# Side-chain fit and backbone pairing in a nanobody against a YlxR domain

A surface rich in alanine and proline offers a binder little to grip, and the charged residues around it are costly to strip of water unless they find partners. This is the problem posed by a patch of helices and loops on a YlxR domain-containing protein from Chloroflexota. All structures and binding effects described here are computed predictions, not experimental observations.

Target sequence: MAATQPARRKHTPQRTCIVCRGQFDKRRLTRIVRTPDAGVLVDPTGKRNGRGAYLCDQPACWAKVIRHAGILNQALNAAVTEAELAAIAADPRRPTGSEVE

Starting nanobody sequence: QVQLVESGGGLVQAGDSLRLACAASGITGSLIRMGWFRQAPGKEREYIARIFMIVDATYYADSVKGRYTISRDNAKNTAYLQMNSLKPEDTANYYCAAEVFRLSGNGGTLNDYWGQGTQVTVSS

Predicted structure:
């Protein structure tokens, strides 16, 4: 009997959504980062320097972050401004939960 | 109170162009997105185009891609839909929609608003 070939080992990094606390493949998450020089912003490539937090693709999780800025403030040790929060809400990666989307 | 008013609809011939406008008033926060839907009699509403008001991003349905262009004027809180090469199947009520972010407590809310629509009729 030929032995079953094991799947090639692949690092599948997982991260925790700061809202629902679920663990997901990092590729399903959006990183929000506090940068040293540009404030708090969405980091679509995951490559920006700074303290990061991850948000899953569920519309309810995005809505909660937007409604409760304290979630990001605590996770990023930040004071997220209204303009920064509006830009997060306006990000095209925010999943559909609205008729306008 | 937020209101959306569409304008620019009408009766045109196939091959003509029209430009629709949607003006938002009463905004007490940040206008995040504006978009256009259409609904022909007896058909489901179709999301045809949207534009983001803070970042540079647009999206189009395949049915109108290449023929329609959405644009914005943030100073007027207005989105425009340029419709070229109109076909009889483009005949519909065209509705504007907008998403508004407002601060609420220690965060914000997202609210959706709809206009009353403007009729576009394309004769063959």
């Amino acid at each position: 009997m030929a032995a079953t070939q094991p799947a090639r080992r692949k690092h599948t990094p997982q991260r925790t959504c700061i809202v629902c606390r679920g663990q997901f493949d990092k590729r399903r998450l959006t990183r929000i980062v506090r940068t040293p020089d540009a404030g708090v912003l969405v980091d679509p490539t995951g490559k920006r320097n700074g303290r990061g937090a991850y948000l899953c693709d569920q519309p309810a999780c995005w809505a909660k972050v937007i409604r409760h800025a304290g979630i990001l403030n605590q996770a990023l040790n930040a004071a997220v401004t209204e303009a920064e929060l509006a830009a997060i809400a306006a990000d095209p990666r925010r999943p559909t939960g609205s008729e306008v989307e | 109170q937020v209101q959306l008013v569409e304008s620019g609809g009408g009766l045109v011939q196939a091959g003509d162009s029209l430009r629709l406008a949607c003006a938002a008033s009463g905004i007490t926060g940040s206008l995040i997105r504006m978009g256009w839907f259409r609904q022909a009699p007896g058909k489901e509403r179709e999301y045809i185009a949207r534009i983001f008001m803070i970042v540079d991003a647009t999206y189009y349905a395949d049915s109108v891609k290449g023929r329609y262009t959405i644009s914005r004027d943030n100073a007027k809180n207005t989105a425009y839909l340029q419709m070229n090469s109109l076909k009889p199947e483009d005949t519909a009520n065209y509705y504007c929609a907008a998403e508004v972010f407002r601060l609420s407590g220690n965060g914000g809310t997202l609210n959706d608003y709809w206009g009353q629509g403007t009729q576009v009729t394309v004769s063959s």

Numbering is sequential along each chain and follows no antibody scheme. Mutations are always in the binder, and each variant is compared with the baseline, the best design up to that point.

## The helical face and the proline loop

The first variant changes I to V at position 54 in CDR2 and F to W at position 101 in CDR3. I54 rests on target A90, and F101 on target I66, L85 and A86. The prediction flags this pair as probably far looser than the baseline. No reliable complex emerges. The larger indole may fit poorly between the helices, although the shortening at position 54 could also contribute.

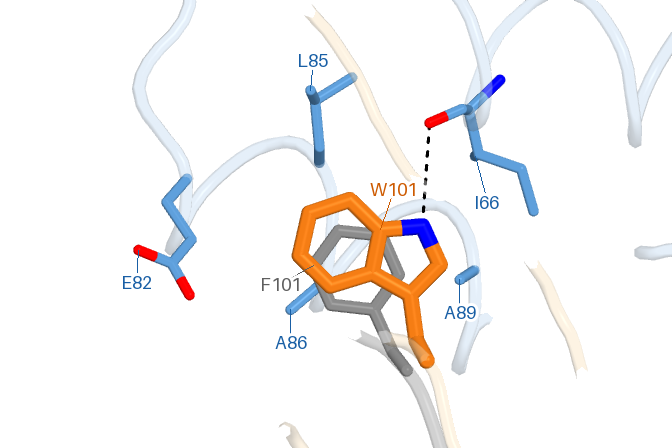
F to W at position 101 beside target I66, L85 and A86, with the old side chain gray, the new one orange and target residues blue. Each close-up shows one of several predicted models, with close polar atoms joined by dashes; the description keeps to bonds found in a majority of the models.

Next come R to K at position 33 in CDR1 and F to Y at position 52 in CDR2. R33 forms a salt bridge with target E101, touches target V100 and lies near the like charge of target R94, while F52 meets target P92. These mutations may render the binder more potent in the model, and both are carried forward. Y52 now spans target A90 and P92. K33 stays near target R94 but gives up the arginine's other contacts, and binder Y47 leaves target E101. Broader ring packing may outweigh these losses, but neither mutation is tested alone.

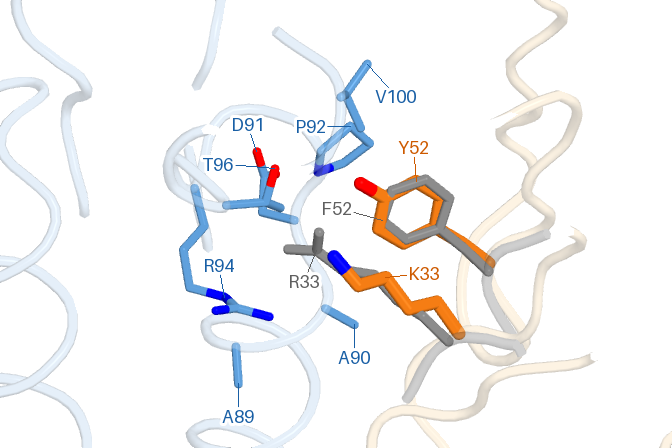
R to K at position 33 and F to Y at position 52, with target A90, P92, R94 and V100.

## CDR3 and the neighbouring CDR2 edge

Three CDR3 mutations follow: L to N at position 103, N to D at 106 and G to I at 107. L103 lies against target E82, N106 pairs its backbone with that of target A69, and G107 skims target I66 through A69 and L85. When they are introduced, the predicted complex is much weaker. Its geometry is uncertain, but a more polar, more acidic loop may be harder to desolvate near target E82.

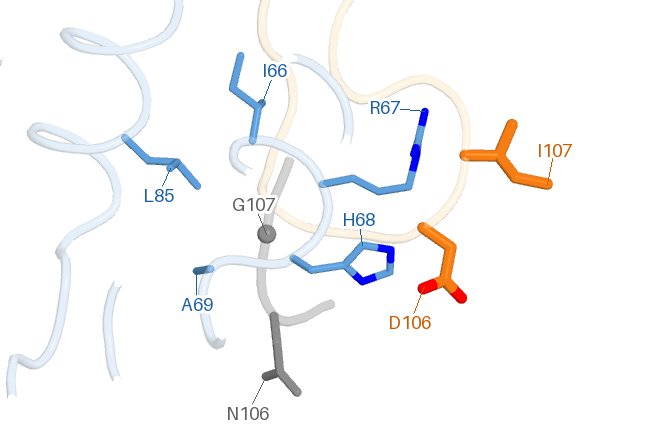
G to I at position 107 and N to D at position 106, overlaid on the baseline pose beside target I66, R67, H68 and A69.

Another variant combines K to A at position 33, A to V at 57 and D to F at 112. K33 and D112 sit near like charges, target R94 and E99 respectively, and A57 touches target P92. Modelled binding is probably looser than the baseline's. V57 keeps the proline contact, F112 lies on target E99 and A33 has no stable partner. Binder F101 and W114 gain packing, but binder I54 leaves target A90 and binder R50 approaches target R94, so repulsion may simply have moved.

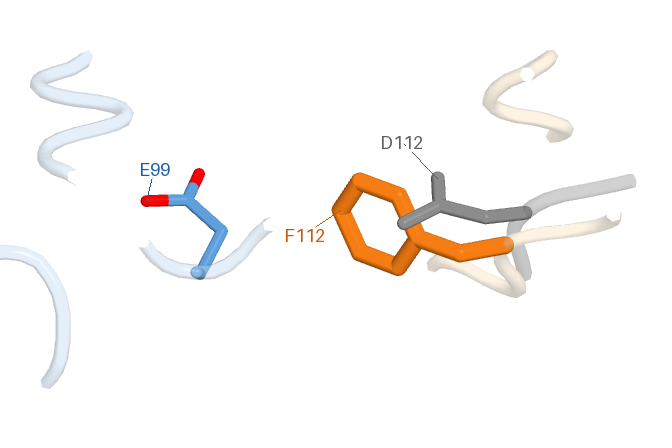
D to F at position 112 beside target E99.

In CDR3, F to R at position 101 accompanies L to V at 103 and G to D at 108. F101 covers target I66, L85 and A86, L103 meets target E82, and G108 shares a backbone hydrogen bond with target I66. The set is predicted to render the binder far less potent. R101 forms a salt bridge with target E82, bonds to the backbone of target I66 and still touches target L85. However, V103 disengages, D108 only grazes target R67, and binder N106 loses its bond to target A69. The new polar contacts apparently cannot repay the lost packing and backbone pairing.

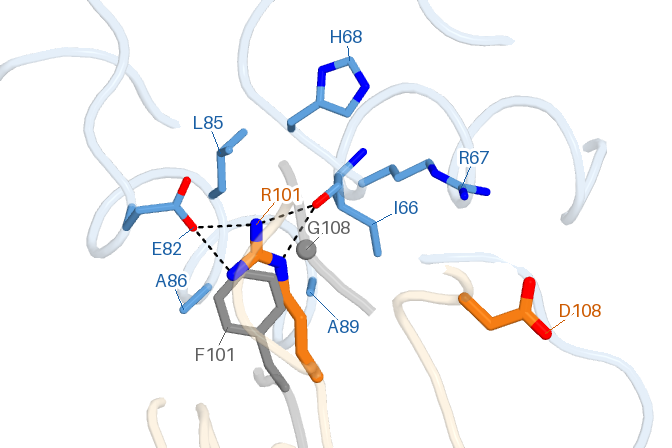
F to R at position 101 and G to D at position 108, with target I66, R67, E82 and L85.

In CDR2, A to L at position 57 enlarges a residue touching target P92, while Y to Q at 59 replaces one with no lasting contact. With both introduced, the computed complex is about as tight as before, and the baseline stands. L57 still meets the proline and Q59 remains free, suggesting spare room at this edge.

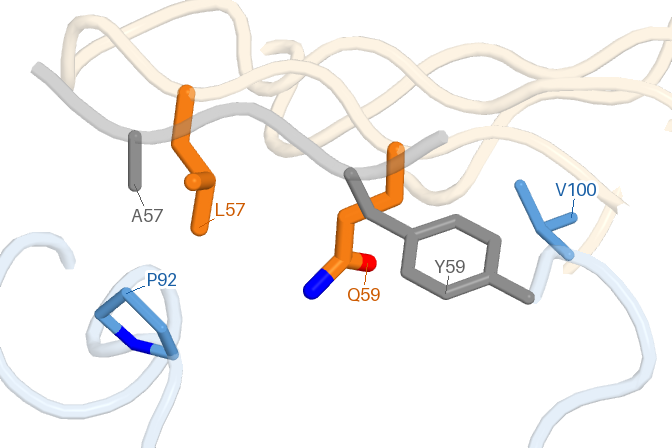
A to L at position 57 and Y to Q at position 59, with target P92 and V100.

Y to D at position 52 removes the ring over target A90 and P92, and L to F at 103 alters the residue against target E82. Predicted binding is probably indistinguishable from the baseline's, and neither mutation is kept. D52 scarcely reaches the tyrosine's partners, whereas F103 covers target L85 as well as E82. A loss and a gain in packing may cancel.

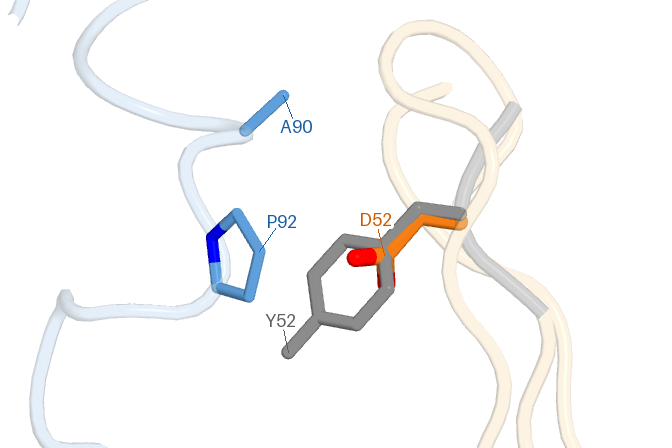
Y to D at position 52 beside target A90 and P92.

The next variant pairs S to V at position 30, which brushes target A86, with G to R at 108, the backbone partner of target I66. By the model's estimate, this may render the binder less potent. V30 settles on target A86, and R108 engages target I66, R67 and L85 and forms a salt bridge with target E82. Yet binder N106 loses its bond to target A69, and binder L110 leaves target R94. Accommodating arginine seems to displace the surrounding loop.

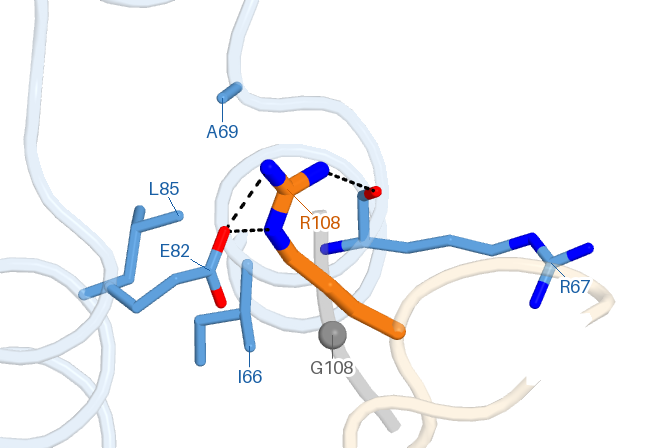
G to R at position 108 among target I66, R67, A69, E82 and L85.

R to M at position 50, V to S at 55 and L to F at 110 come together. R50 is marginally in contact with target V100, V55 rests on target P92, and L110 lies against target A89 and R94. When these are introduced, the complex is expected to be far weaker. No dependable arrangement is found, so crowding by F110 and poorer proline packing by S55 remain conjectures.

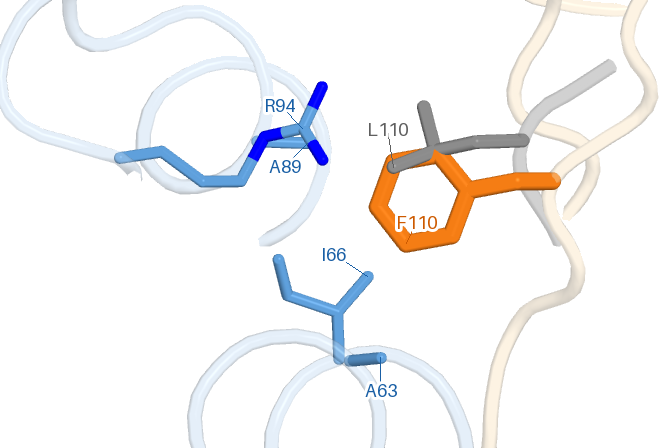
L to F at position 110, with target A63, I66, A89 and R94.

N to M at position 106 and G to F at 108 replace the backbone partners of target A69 and I66, respectively. The prediction flags them as probably loosening the complex. Both hydrogen bonds disappear, M106 finds no stable partner, and F108 lies on target E82 and L85. Binder L103 loses target E82, and binder L110 moves from target R94 to I66. Bulk again appears to rearrange the loop.

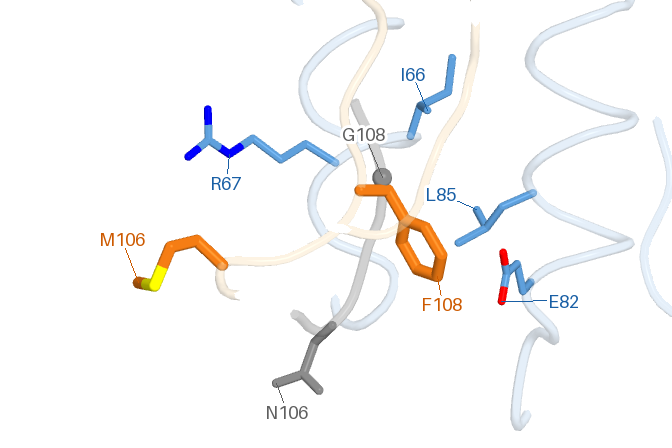
G to F at position 108 and N to M at position 106, with target I66, R67, E82 and L85.

T to A at position 58 alters a CDR2 residue with no persistent contact, and N to G at 106 removes the side chain from the backbone partner of target A69. The pair may render the binder more potent, according to the model, and joins the baseline. G106 retains the hydrogen bond, A58 stays free, and binder A57 leaves target P92. These contacts do not explain the gain, though glycine might ease the turn.

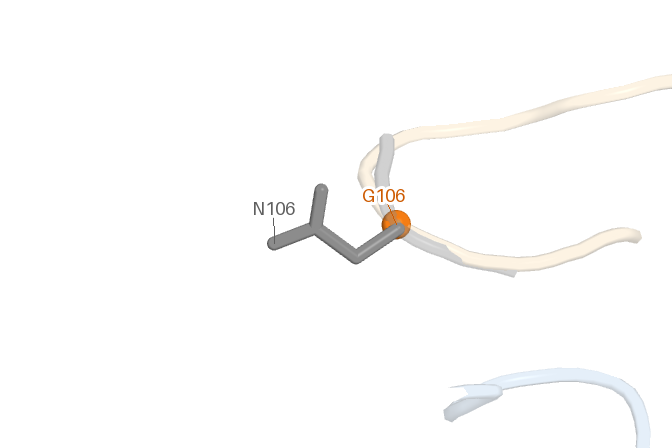
N to G at position 106, with no target residue near enough to be drawn.

## The charged rim and the CDR3 turn

I to K at position 32 is combined with E to G at 99 and F to T at 101. I32 touches target A90, binder E99 forms a salt bridge with target R94, and F101 covers target I66, L85 and A86. With these mutations, the predicted complex is much weaker. The binder cannot be placed with confidence, plausibly because nonpolar packing and charge pairing are removed together.

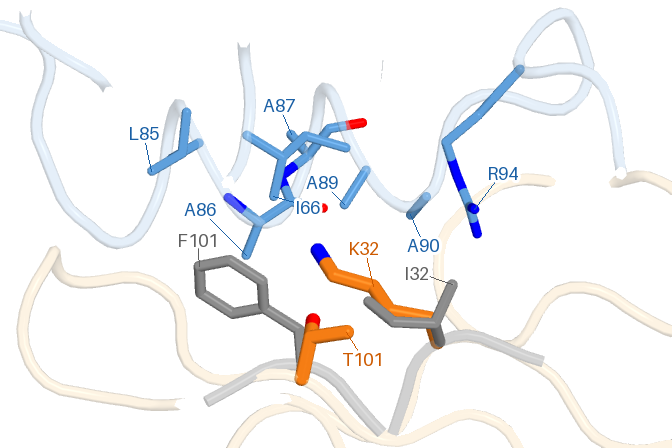
F to T at position 101 and I to K at position 32, overlaid on the baseline pose beside target I66, L85, A86 and A90.

Aromatic rings enter through V to F at position 55, E to Y at 99 and G to Y at 105. V55 meets target P92, binder E99 pairs with target R94, and G105 grazes target R67. Computed binding is probably far looser than the baseline's. No trustworthy structure results, leaving the missing carboxylate and the added bulk as possible causes.

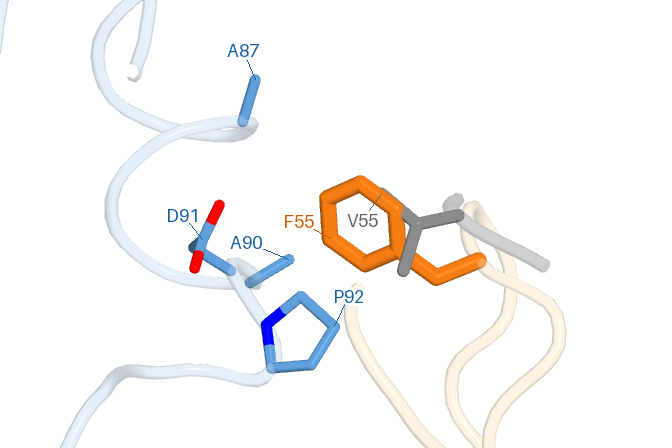
V to F at position 55 beside target A87, A90, D91 and P92.

A further variant carries G to I at position 107, T to S at 109 and D to N at 112. G107 skims target I66 through A69 and L85, and the other two have no steady partners. The set is predicted to render the binder more potent and becomes the baseline. I107 only brushes target R67 and H68, and S109 and N112 remain free, so the benefit may be indirect. Binder I32 gains target A86, binder F101 reaches target E82, and the backbone of binder L103 bonds to that same glutamate. The backbone of binder G108 releases target I66 but is paired with target R67. Isoleucine at 107, earlier part of an unfavorable combination, is thus acceptable in this setting.

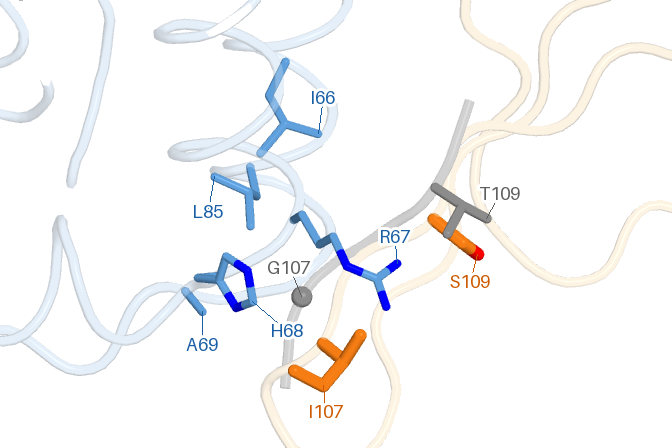
G to I at position 107 and T to S at position 109, with target I66, R67, H68 and A69.

Next are I to D at position 32, G to T at 108 and L to V at 110. In this baseline, I32 covers target A86, A89 and A90, G108 pairs with the backbone of target R67, and L110 touches target I66. When the mutations are introduced, the modelled complex is far weaker. The binder shifts: D32 forms a salt bridge with target R94 but nears target E99, T108 bonds to target A69, and both T108 and V110 lie on target R67. Binder Y52, V55 and Y59 all lose target P92, suggesting that the new polar contacts come at the expense of CDR2 packing.

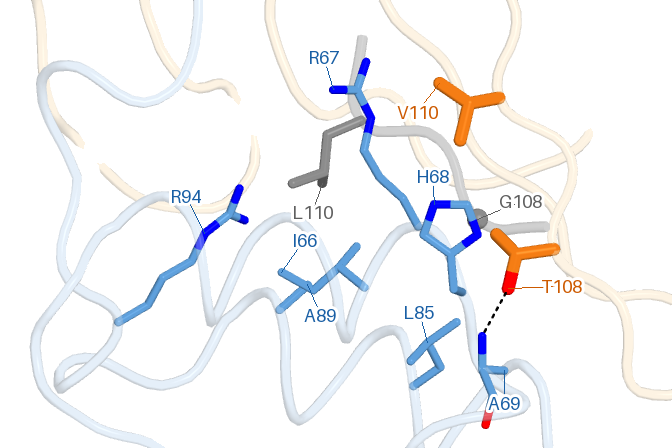
G to T at position 108 and L to V at position 110, with target I66, R67, A69 and R94.

E to Q at position 99, I to R at 107 and G to N at 108 alter, respectively, the salt bridge to target R94, a light touch on target R67 and H68, and the backbone partner of target R67. The prediction flags the variant as probably much looser than the baseline. Q99 hydrogen-bonds to target R94 and E101, N108 keeps the backbone pairing and adds a bond to target I66, and R107 presses against target H68 and the like-charged R67. Binder L103 and G106 lose their backbone bonds to target E82 and A69. Poorer electrostatics and a distorted turn may both contribute.

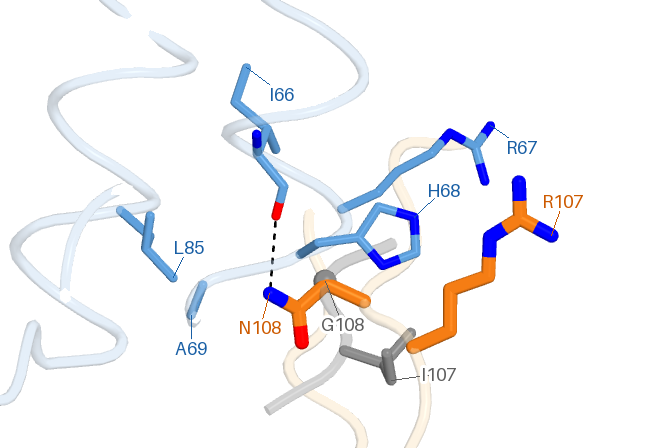
G to N at position 108 and I to R at position 107, with target I66, R67, H68 and A69.

## The interface as a whole

The best design carries K33, Y52, A58, G106, I107, S109 and N112. It is predicted to bind far better than the starting nanobody, and its interface is modelled with confidence.

Its sequence: QVQLVESGGGLVQAGDSLRLACAASGITGSLIKMGWFRQAPGKEREYIARIYMIVDAAYYADSVKGRYTISRDNAKNTAYLQMNSLKPEDTANYYCAAEVFRLSGGIGSLNNYWGQGTQVTVSS

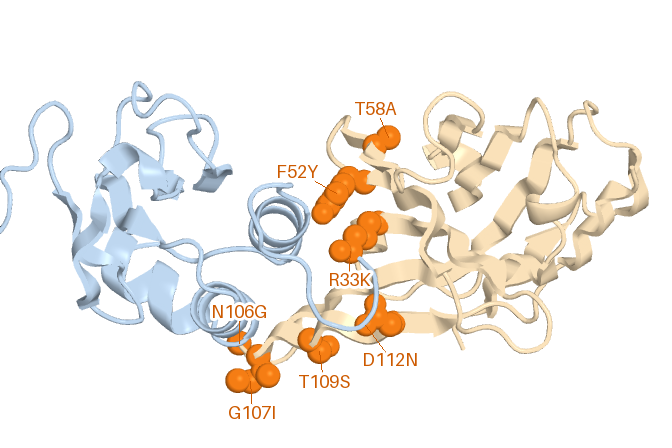
The final complex, with the target pale blue, the binder pale orange and side chains that differ from the start as orange spheres.

The predictions favor nonpolar cover for the target's helices. Binder F101 lies over target I66, E82, L85 and A86, binder L110 meets target I66, and binder I32 and I54 cover the alanines around target A90. Binder Y52, V55 and Y59 surround target P92, although positions 52 and 59 each accept a polar residue in one combination. At binder position 103, leucine or phenylalanine suits the surface near target E82.

Around this core, the predictions favor an acidic side chain at binder position 99 facing target R94, and a CDR3 turn whose glycines at 106 and 108 pair with the backbone of target A69 and R67. Every variant that replaces binder G108, F101, E99, I32, V55 or L110 fares worse, though always with other mutations present. The changes to avoid are therefore a side chain at 108, charge on the nonpolar face, and new salt bridges gained at the cost of existing packing or backbone hydrogen bonds.